# Shaping a minibinder against ribosomal protein uS19

A phenylalanine sits on a helix of the small ribosomal subunit protein uS19, the lone aromatic ring in a site lined largely with charged and polar side chains. That site is our target, and facing it is a helical minibinder of 72 residues.

The target sequence: MAEEVELRQQHYRGKTLEELQELSVREVAQFLPSRARRTVLRNFEKVEKFLQRCEKKWQRNKDVRTHLRDMVIMPKLVGKKIYVHNGKNFQEVNVTIEMIGHRLGEFAPTRGKVSHGKAGVGATRGTRAQKK

The starting binder: SSERARRLAPYVERFRRELREARARSGDWDQAFEIKRRIRAEVPDEEDRAWLHRQFMQVIREEIAEWERRQQ

Every structure and binding outcome here comes from computation, with nothing measured in a laboratory.

At the start, the binder's second helix lays Trp29, Ala32 and Phe33 against that ring, the target's Phe31, while Asp30, Lys36 and Arg37 make polar contacts. The third helix supplies His53, Met57, Arg61, Ile64 and Glu68, which run along the target from Glu19 to Phe31. Every replacement is made in the binder, starting from the best design so far, and is judged against that design.

## Round 1: Asp30 to Ala

Is Asp30 to Ala worth making? Probably not, since binding is predicted to fall. On the second helix, Asp30 forms a salt bridge with the target's Arg13, which alanine's methyl group cannot do. The variant has no dependable placement on the target, so the lost charge pair is only a likely explanation. Asp30 stays.

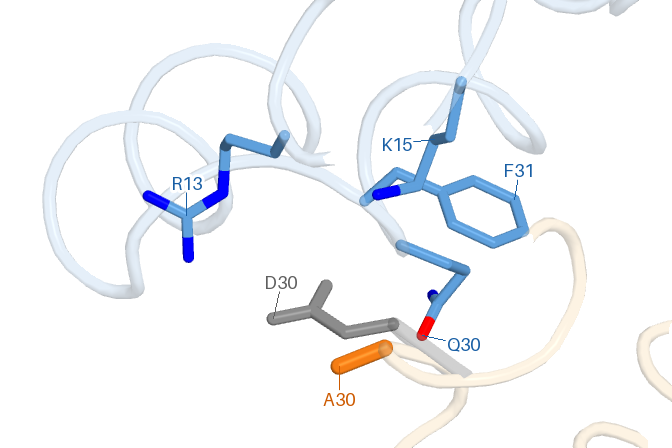
Asp30 to Ala near the target's Arg13 and Lys15, with the old side chain in gray, the new in orange and target residues in blue. Dashes in these pictures mark polar contacts in a single prediction; the text counts only contacts that most of the models share.

## Round 2: Phe33 to Glu

Would you expect Phe33 to Glu to bind more tightly or more loosely? Far more loosely, by prediction. Phe33 rests against the target's Lys15, Glu19 and Phe31, and with glutamate there the model cannot settle on a complex. Plausibly, we have both removed a broad nonpolar surface and brought a negative charge up to Glu19. We keep the ring.

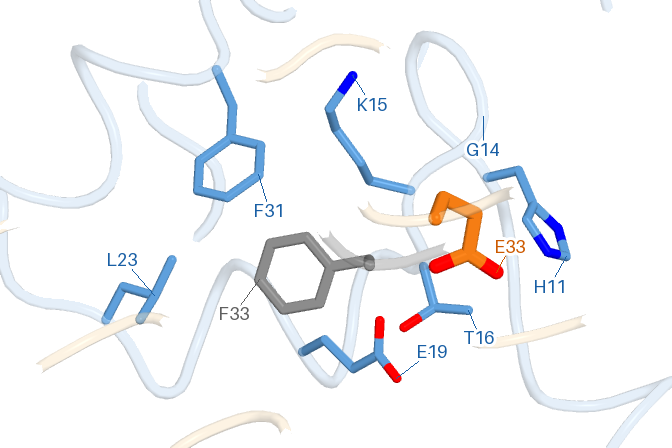
Phe33 to Glu among target residues including Lys15, Glu19 and Phe31.

## Round 3: His53 to Glu and Glu68 to Gln

Do His53 to Glu and Glu68 to Gln together strengthen the hold? No, predicted binding weakens. At opposite ends of the third helix's contact strip, His53 hydrogen-bonds to the target's Glu22, and Glu68 lies along its Arg26 in a salt bridge. The new contacts are uncertain. Glutamate could repel Glu22, and glutamine gives up a charge pair, but we cannot divide the blame. Neither is kept.

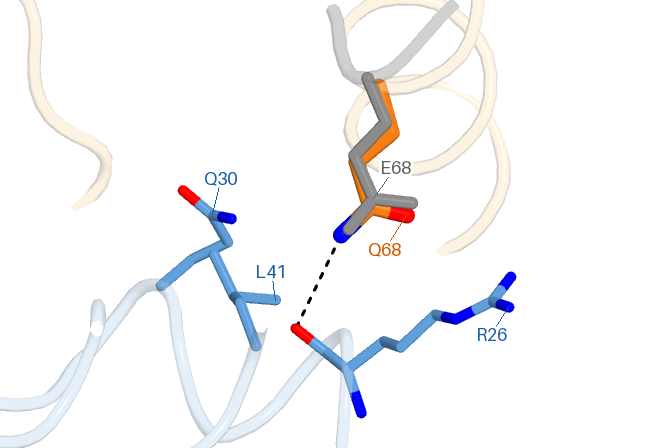
Glu68 to Gln beside the target's Arg26, Gln30 and Leu41.

## Round 4: Trp29 to Met

Should Trp29 to Met bind worse than the best design so far? Yes, the prediction is worse. Tryptophan covers the target's Gln30 and Phe31, whereas methionine reaches only Phe31. The binder's Met57 also loses touch with the target's Glu22. A slim chain seems to cover too little of this patch, and Trp29 remains.

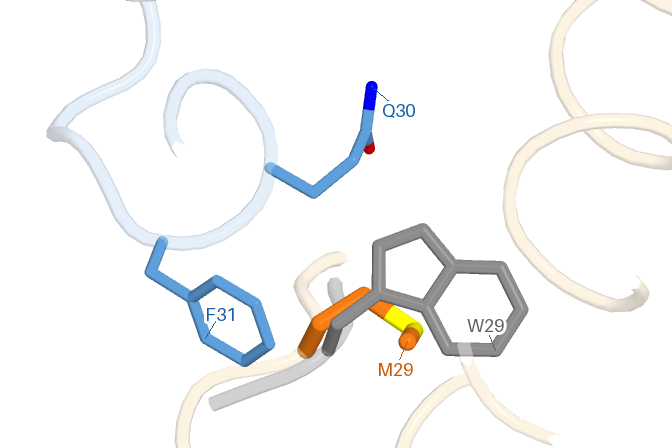
Trp29 to Met with the target's Gln30 and Phe31.

## Round 5: Met57 to Phe

Where does Met57 to Phe land? Below the best design so far in predicted binding. From the third helix, Met57 nestles against the target's Glu22 and Leu23. Phenylalanine is also nonpolar, yet leaves the binder's position in doubt. Perhaps a rigid ring cannot follow a surface that methionine bends to fit. Met57 stays.

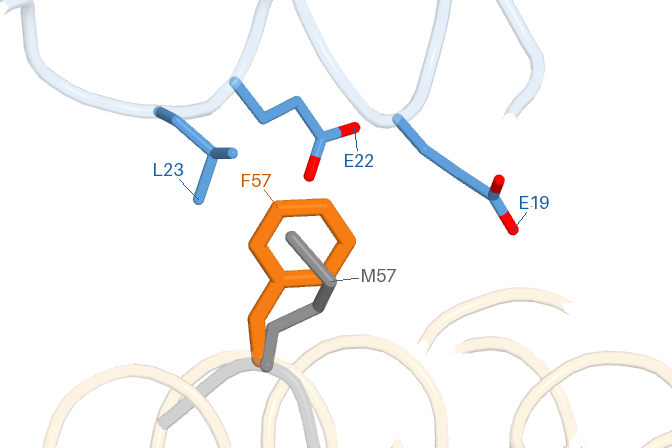
Met57 to Phe by the target's Glu19, Glu22 and Leu23.

## Round 6: Arg61 to Phe

Is there anything to gain from Arg61 to Phe? Probably not, as the model expects weaker binding. Arg61, one turn beyond Met57, hydrogen-bonds to the backbone of the target's Glu22 and lies against Glu27, forming a salt bridge with it. Phenylalanine can supply neither polar interaction, which may be why no reliable complex emerges. We set it aside.

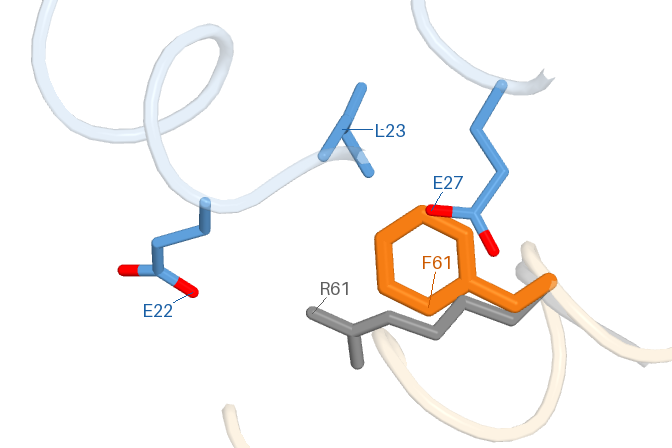
Arg61 to Phe, overlaid on the earlier design's pose, with the target's Glu22, Leu23 and Glu27.

## Round 7: Arg61 to Leu

Does Arg61 to Leu make for a tighter or a looser complex? A much looser one, the computation says. Leucine suits a helix, but it is shorter than arginine and has no charge to offer the target's Glu27. Again the placement is uncertain. Two nonpolar side chains now suggest that this spot needs more than hydrophobic contact, and Arg61 remains.

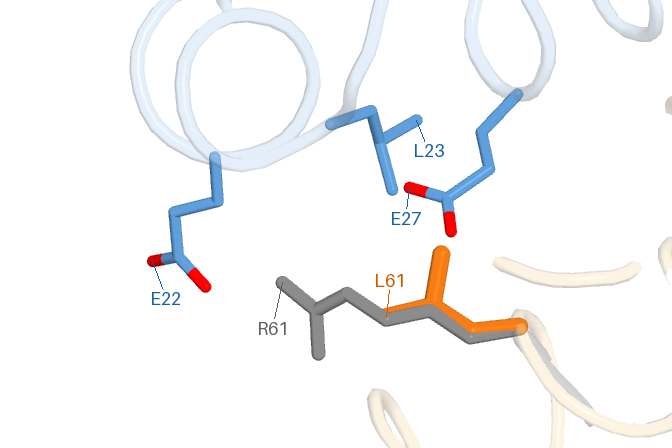
Arg61 to Leu, superimposed on the earlier design's pose, near the target's Glu22, Leu23 and Glu27.

## Round 8: Ile60 to Gln

Does Ile60 to Gln strengthen the binder's grip? No, predicted binding drops sharply. Ile60, on the third helix, only grazes the target's Phe31, and the glutamine variant yields no trustworthy arrangement. So faint a contact does not explain so large a loss. Isoleucine may help hold the binder's own helices together, though that is conjecture. It stays.

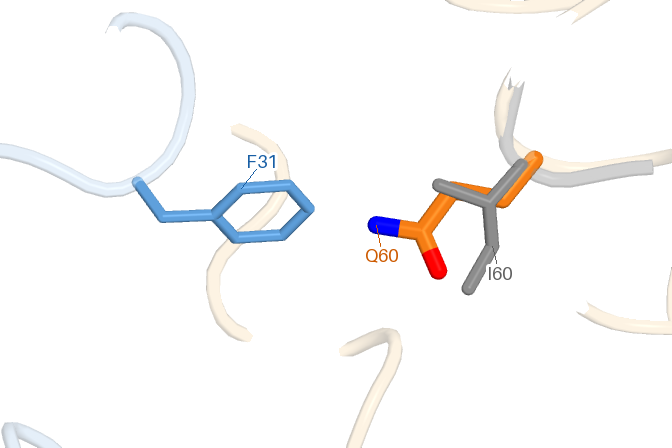
Ile60 to Gln, placed on the earlier design's pose, with the target's Phe31.

## Round 9: Glu68 to Leu

Should we expect Glu68 to Leu to bind worse? No, it is predicted to bind better. Leucine gives up the salt bridge with the target's Arg26 but still leans on that residue. Elsewhere, the binder's Met57 gains contact with the target's Glu19, while Arg61 loses its backbone hydrogen bond to Glu22.

How can losing a salt bridge help? Charge pairs at an interface's edge compete with water and often contribute little, and arginine has a hydrocarbon stem that leucine may cover well. Leu68 is carried forward.

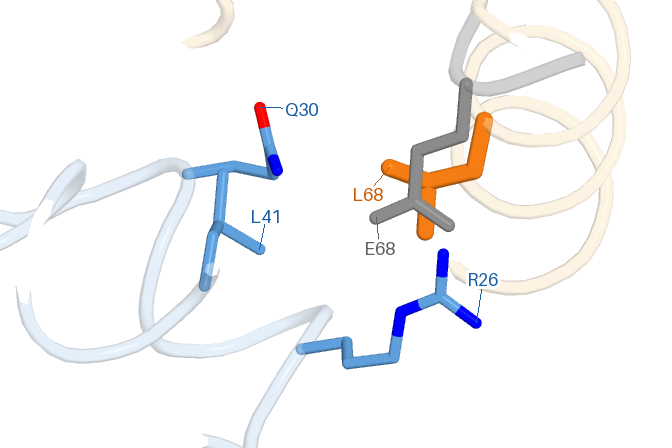
Glu68 to Leu alongside the target's Arg26, Gln30 and Leu41.

## Round 10: Ile64 to Thr

Where does Ile64 to Thr fall relative to the best design so far? Far below it in modelled binding. Ile64 reaches from the third helix to the target's Glu27, Gln30 and Phe31. Threonine is similarly branched but smaller and polar, and its contacts cannot be established. It probably leaves a gap and puts a hydroxyl where nonpolar surface is needed. We keep Ile64.

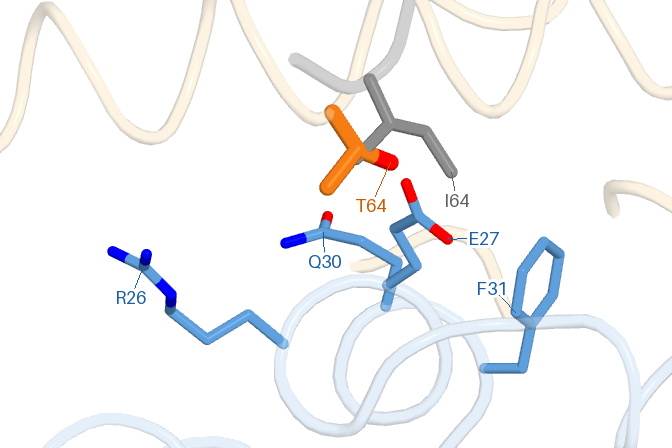
Ile64 to Thr facing the target's Arg26, Glu27, Gln30 and Phe31.

## Round 11: Arg61 to Tyr

Would Arg61 to Tyr be worthwhile? Probably not, for a steep fall in binding is predicted. Arg61 at this stage touches the target's Leu23 and Glu27 and keeps its salt bridge to the latter. Tyrosine gives no convincing complex. Its hydroxyl can donate a hydrogen bond, but apparently cannot stand in for a flexible, positively charged chain. Arg61 stays.

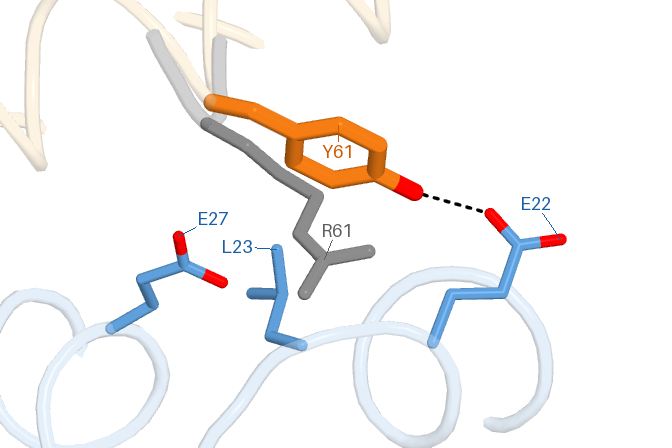
Arg61 to Tyr with the target's Glu22, Leu23 and Glu27.

## Round 12: Trp29 to Thr and Phe33 to Trp

With Trp29 to Thr and Phe33 to Trp, is binding tighter or looser? Looser, in the model. Thr29 hydrogen-bonds to the target's Gln30 but no longer covers Phe31. Trp33 keeps the target's Lys15, Glu19 and Phe31 and adds Leu23. The binder's Asp30 also pairs with the target's Lys15, and Arg61 regains its bond to the Glu22 backbone.

Why don't the added contacts pay? Losing the large ring at position 29 may outweigh them, in keeping with round 4, but Trp33 is not tested alone. Both replacements are dropped.

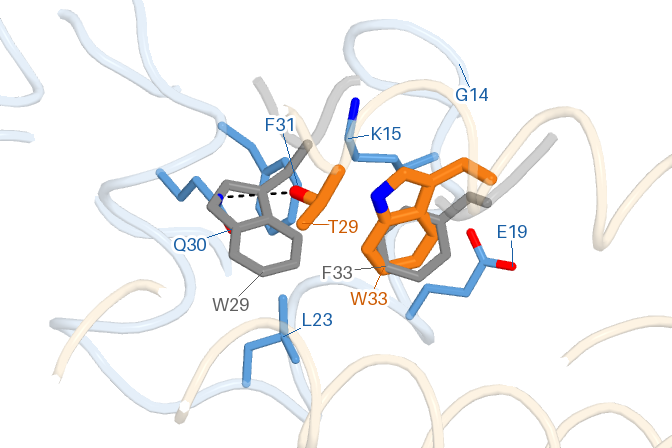
Trp29 to Thr and Phe33 to Trp around the target's Lys15, Glu19, Leu23, Gln30 and Phe31.

## Round 13: Arg61 to His and Ile64 to Leu

Do Arg61 to His and Ile64 to Leu firm up the interface? No, binding is computed to weaken. His61 hydrogen-bonds to the target's Glu27, but the salt bridge and the Leu23 contact are gone. Leu64 meets the same target residues as isoleucine, and the binder's Ala32 picks up contact with the target's Phe31. Short, mostly neutral histidine is the likelier culprit, although leucine's altered shape could contribute. We keep neither.

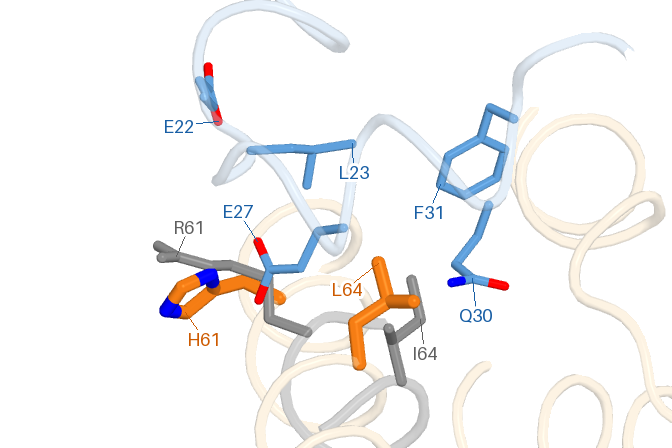
Arg61 to His and Ile64 to Leu near the target's Leu23, Glu27, Gln30 and Phe31.

## Round 14: Gln31 to Pro

Should Gln31 to Pro leave the binder worse off? No, better binding is predicted. Neither side chain makes lasting contact with the target, though the binder's neighboring Asp30 gains a salt bridge with the target's Lys15. That bridge also appears in round 12, so it guarantees nothing by itself. Proline is often tolerated near the start of a helix, as here, and any benefit is presumably indirect. Pro31 is carried forward.

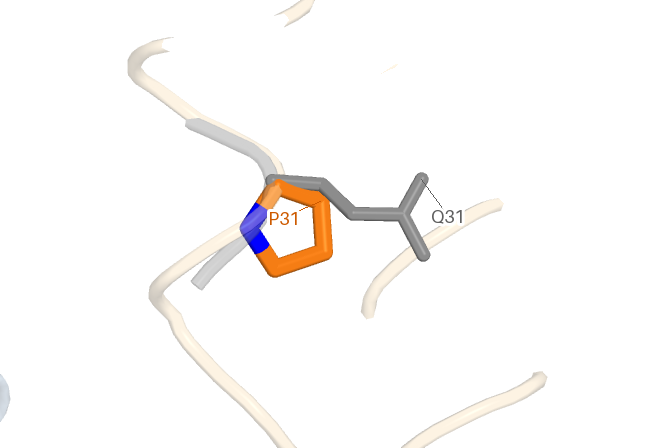
Gln31 to Pro in the binder, with no target residue near enough to draw.

## Round 15: Pro31 to Ile and Glu62 to Asp

Where do Pro31 to Ile and Glu62 to Asp land? About on par in predicted binding. These positions, on the second and third helices, have no sustained target contact before or after, although the binder's Arg61 gains contact with the target's Leu23. Proline may therefore not be uniquely suited to position 31, unless the two effects cancel. The best design so far is unchanged.

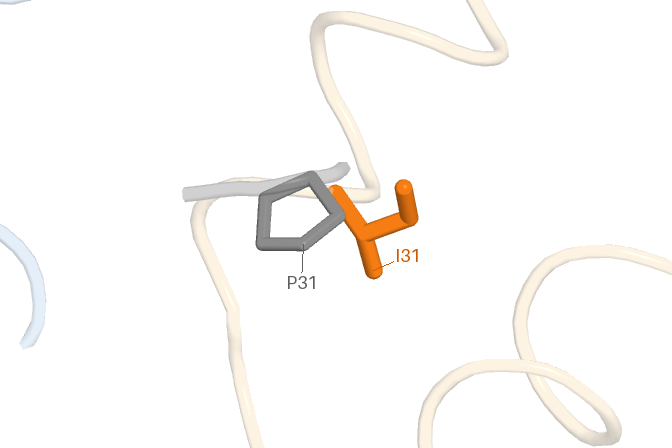
Pro31 to Ile in the binder, too far from the target for any of its residues to appear.

## Round 16: Ile39 to Leu and Arg61 to Lys

Are Ile39 to Leu and Arg61 to Lys worth making together? Probably so, since a gain in binding is predicted. Going into this round, Arg61's only steady partner is the target's Glu27. Lysine preserves that contact and its salt bridge, while also touching Leu23 and hydrogen-bonding to the Glu22 backbone.

Unlike the other substitutes at position 61, lysine retains both reach and positive charge, a plausible reason for the result. Position 39, on the second helix, makes no consistent target contact with either side chain, but Leu39 could help through the fold, so the credit cannot be split. Both go forward.

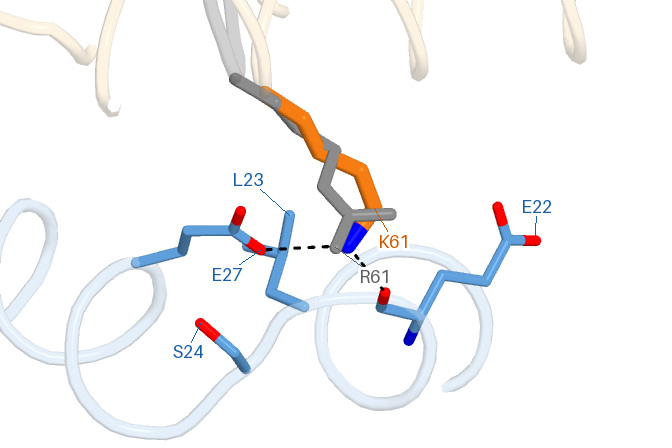
Arg61 to Lys with the target's Glu22, Leu23, Ser24 and Glu27.

## Round 17: Phe33 to Leu

Does Phe33 to Leu bind more tightly or more loosely? More loosely, according to the prediction. Leucine still meets the target's Lys15, Glu19 and Phe31, and the binder's Lys36 settles against Glu19, but Ile64 loses contact with the target's Phe31. Having the same partners need not mean covering them equally well, and the smaller side chain may loosen the whole cluster. Phe33 stays.

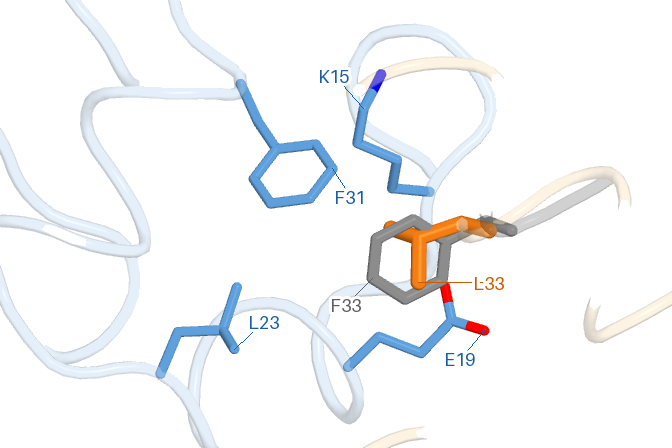
Phe33 to Leu amid the target's Lys15, Glu19, Leu23 and Phe31.

## Round 18: Met57 to Leu

Does Met57 to Leu strengthen the hold? No, expected binding becomes much weaker. Methionine spans the target's Glu19, Glu22 and Leu23, while leucine reaches only Glu22. Taken with the phenylalanine of round 5, this suggests a need for a long, unbranched, pliable chain. We keep Met57.

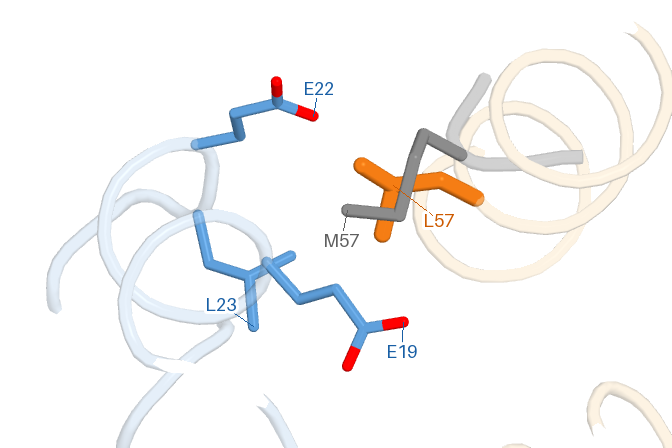
Met57 to Leu next to the target's Glu19, Glu22 and Leu23.

## The resulting design

The best design overall comes from round 16 and carries Gln31 to Pro, Ile39 to Leu, Arg61 to Lys and Glu68 to Leu. It is predicted to bind far better than the start, and its interface is modelled with confidence.

Its sequence: SSERARRLAPYVERFRRELREARARSGDWDPAFEIKRRLRAEVPDEEDRAWLHRQFMQVIKEEIAEWLRRQQ

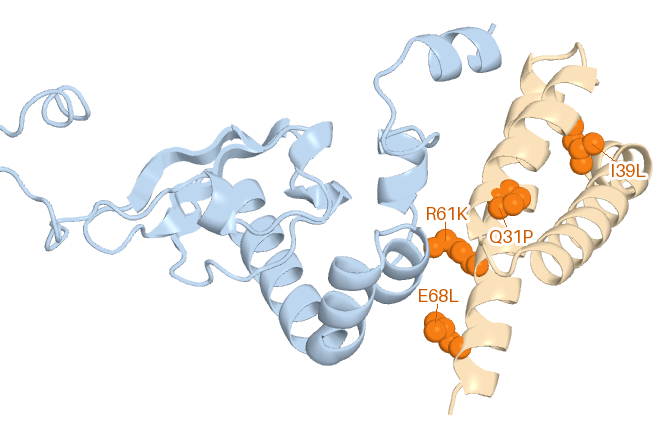
The whole final complex, with the target in pale blue, the binder in pale orange and side chains that differ from the start as orange spheres.

## What does this target want?

The predictions favor nonpolar cover around the target's Phe31, supplied by the binder's Trp29, Phe33 and Ile64, with Ile60 at the margin. They also favor flexible methionine at binder position 57, across the target's Glu19, Glu22 and Leu23, and leucine at 68, against its Arg26.

Among polar contacts, they favor a long, positively charged side chain at binder position 61 for the target's Glu27, and support keeping Asp30, which finishes paired with the target's Lys15. The binder's Lys36, Arg37 and His53 engage the target's Glu19, Gly14 backbone and Glu22 respectively, though none is tested alone.

What should we avoid? In these models, the costly choices are smaller side chains at binder positions 29 and 33, an acid at 33, polar ones at 60 or 64, a ring or branch at 57, and an uncharged residue at 61.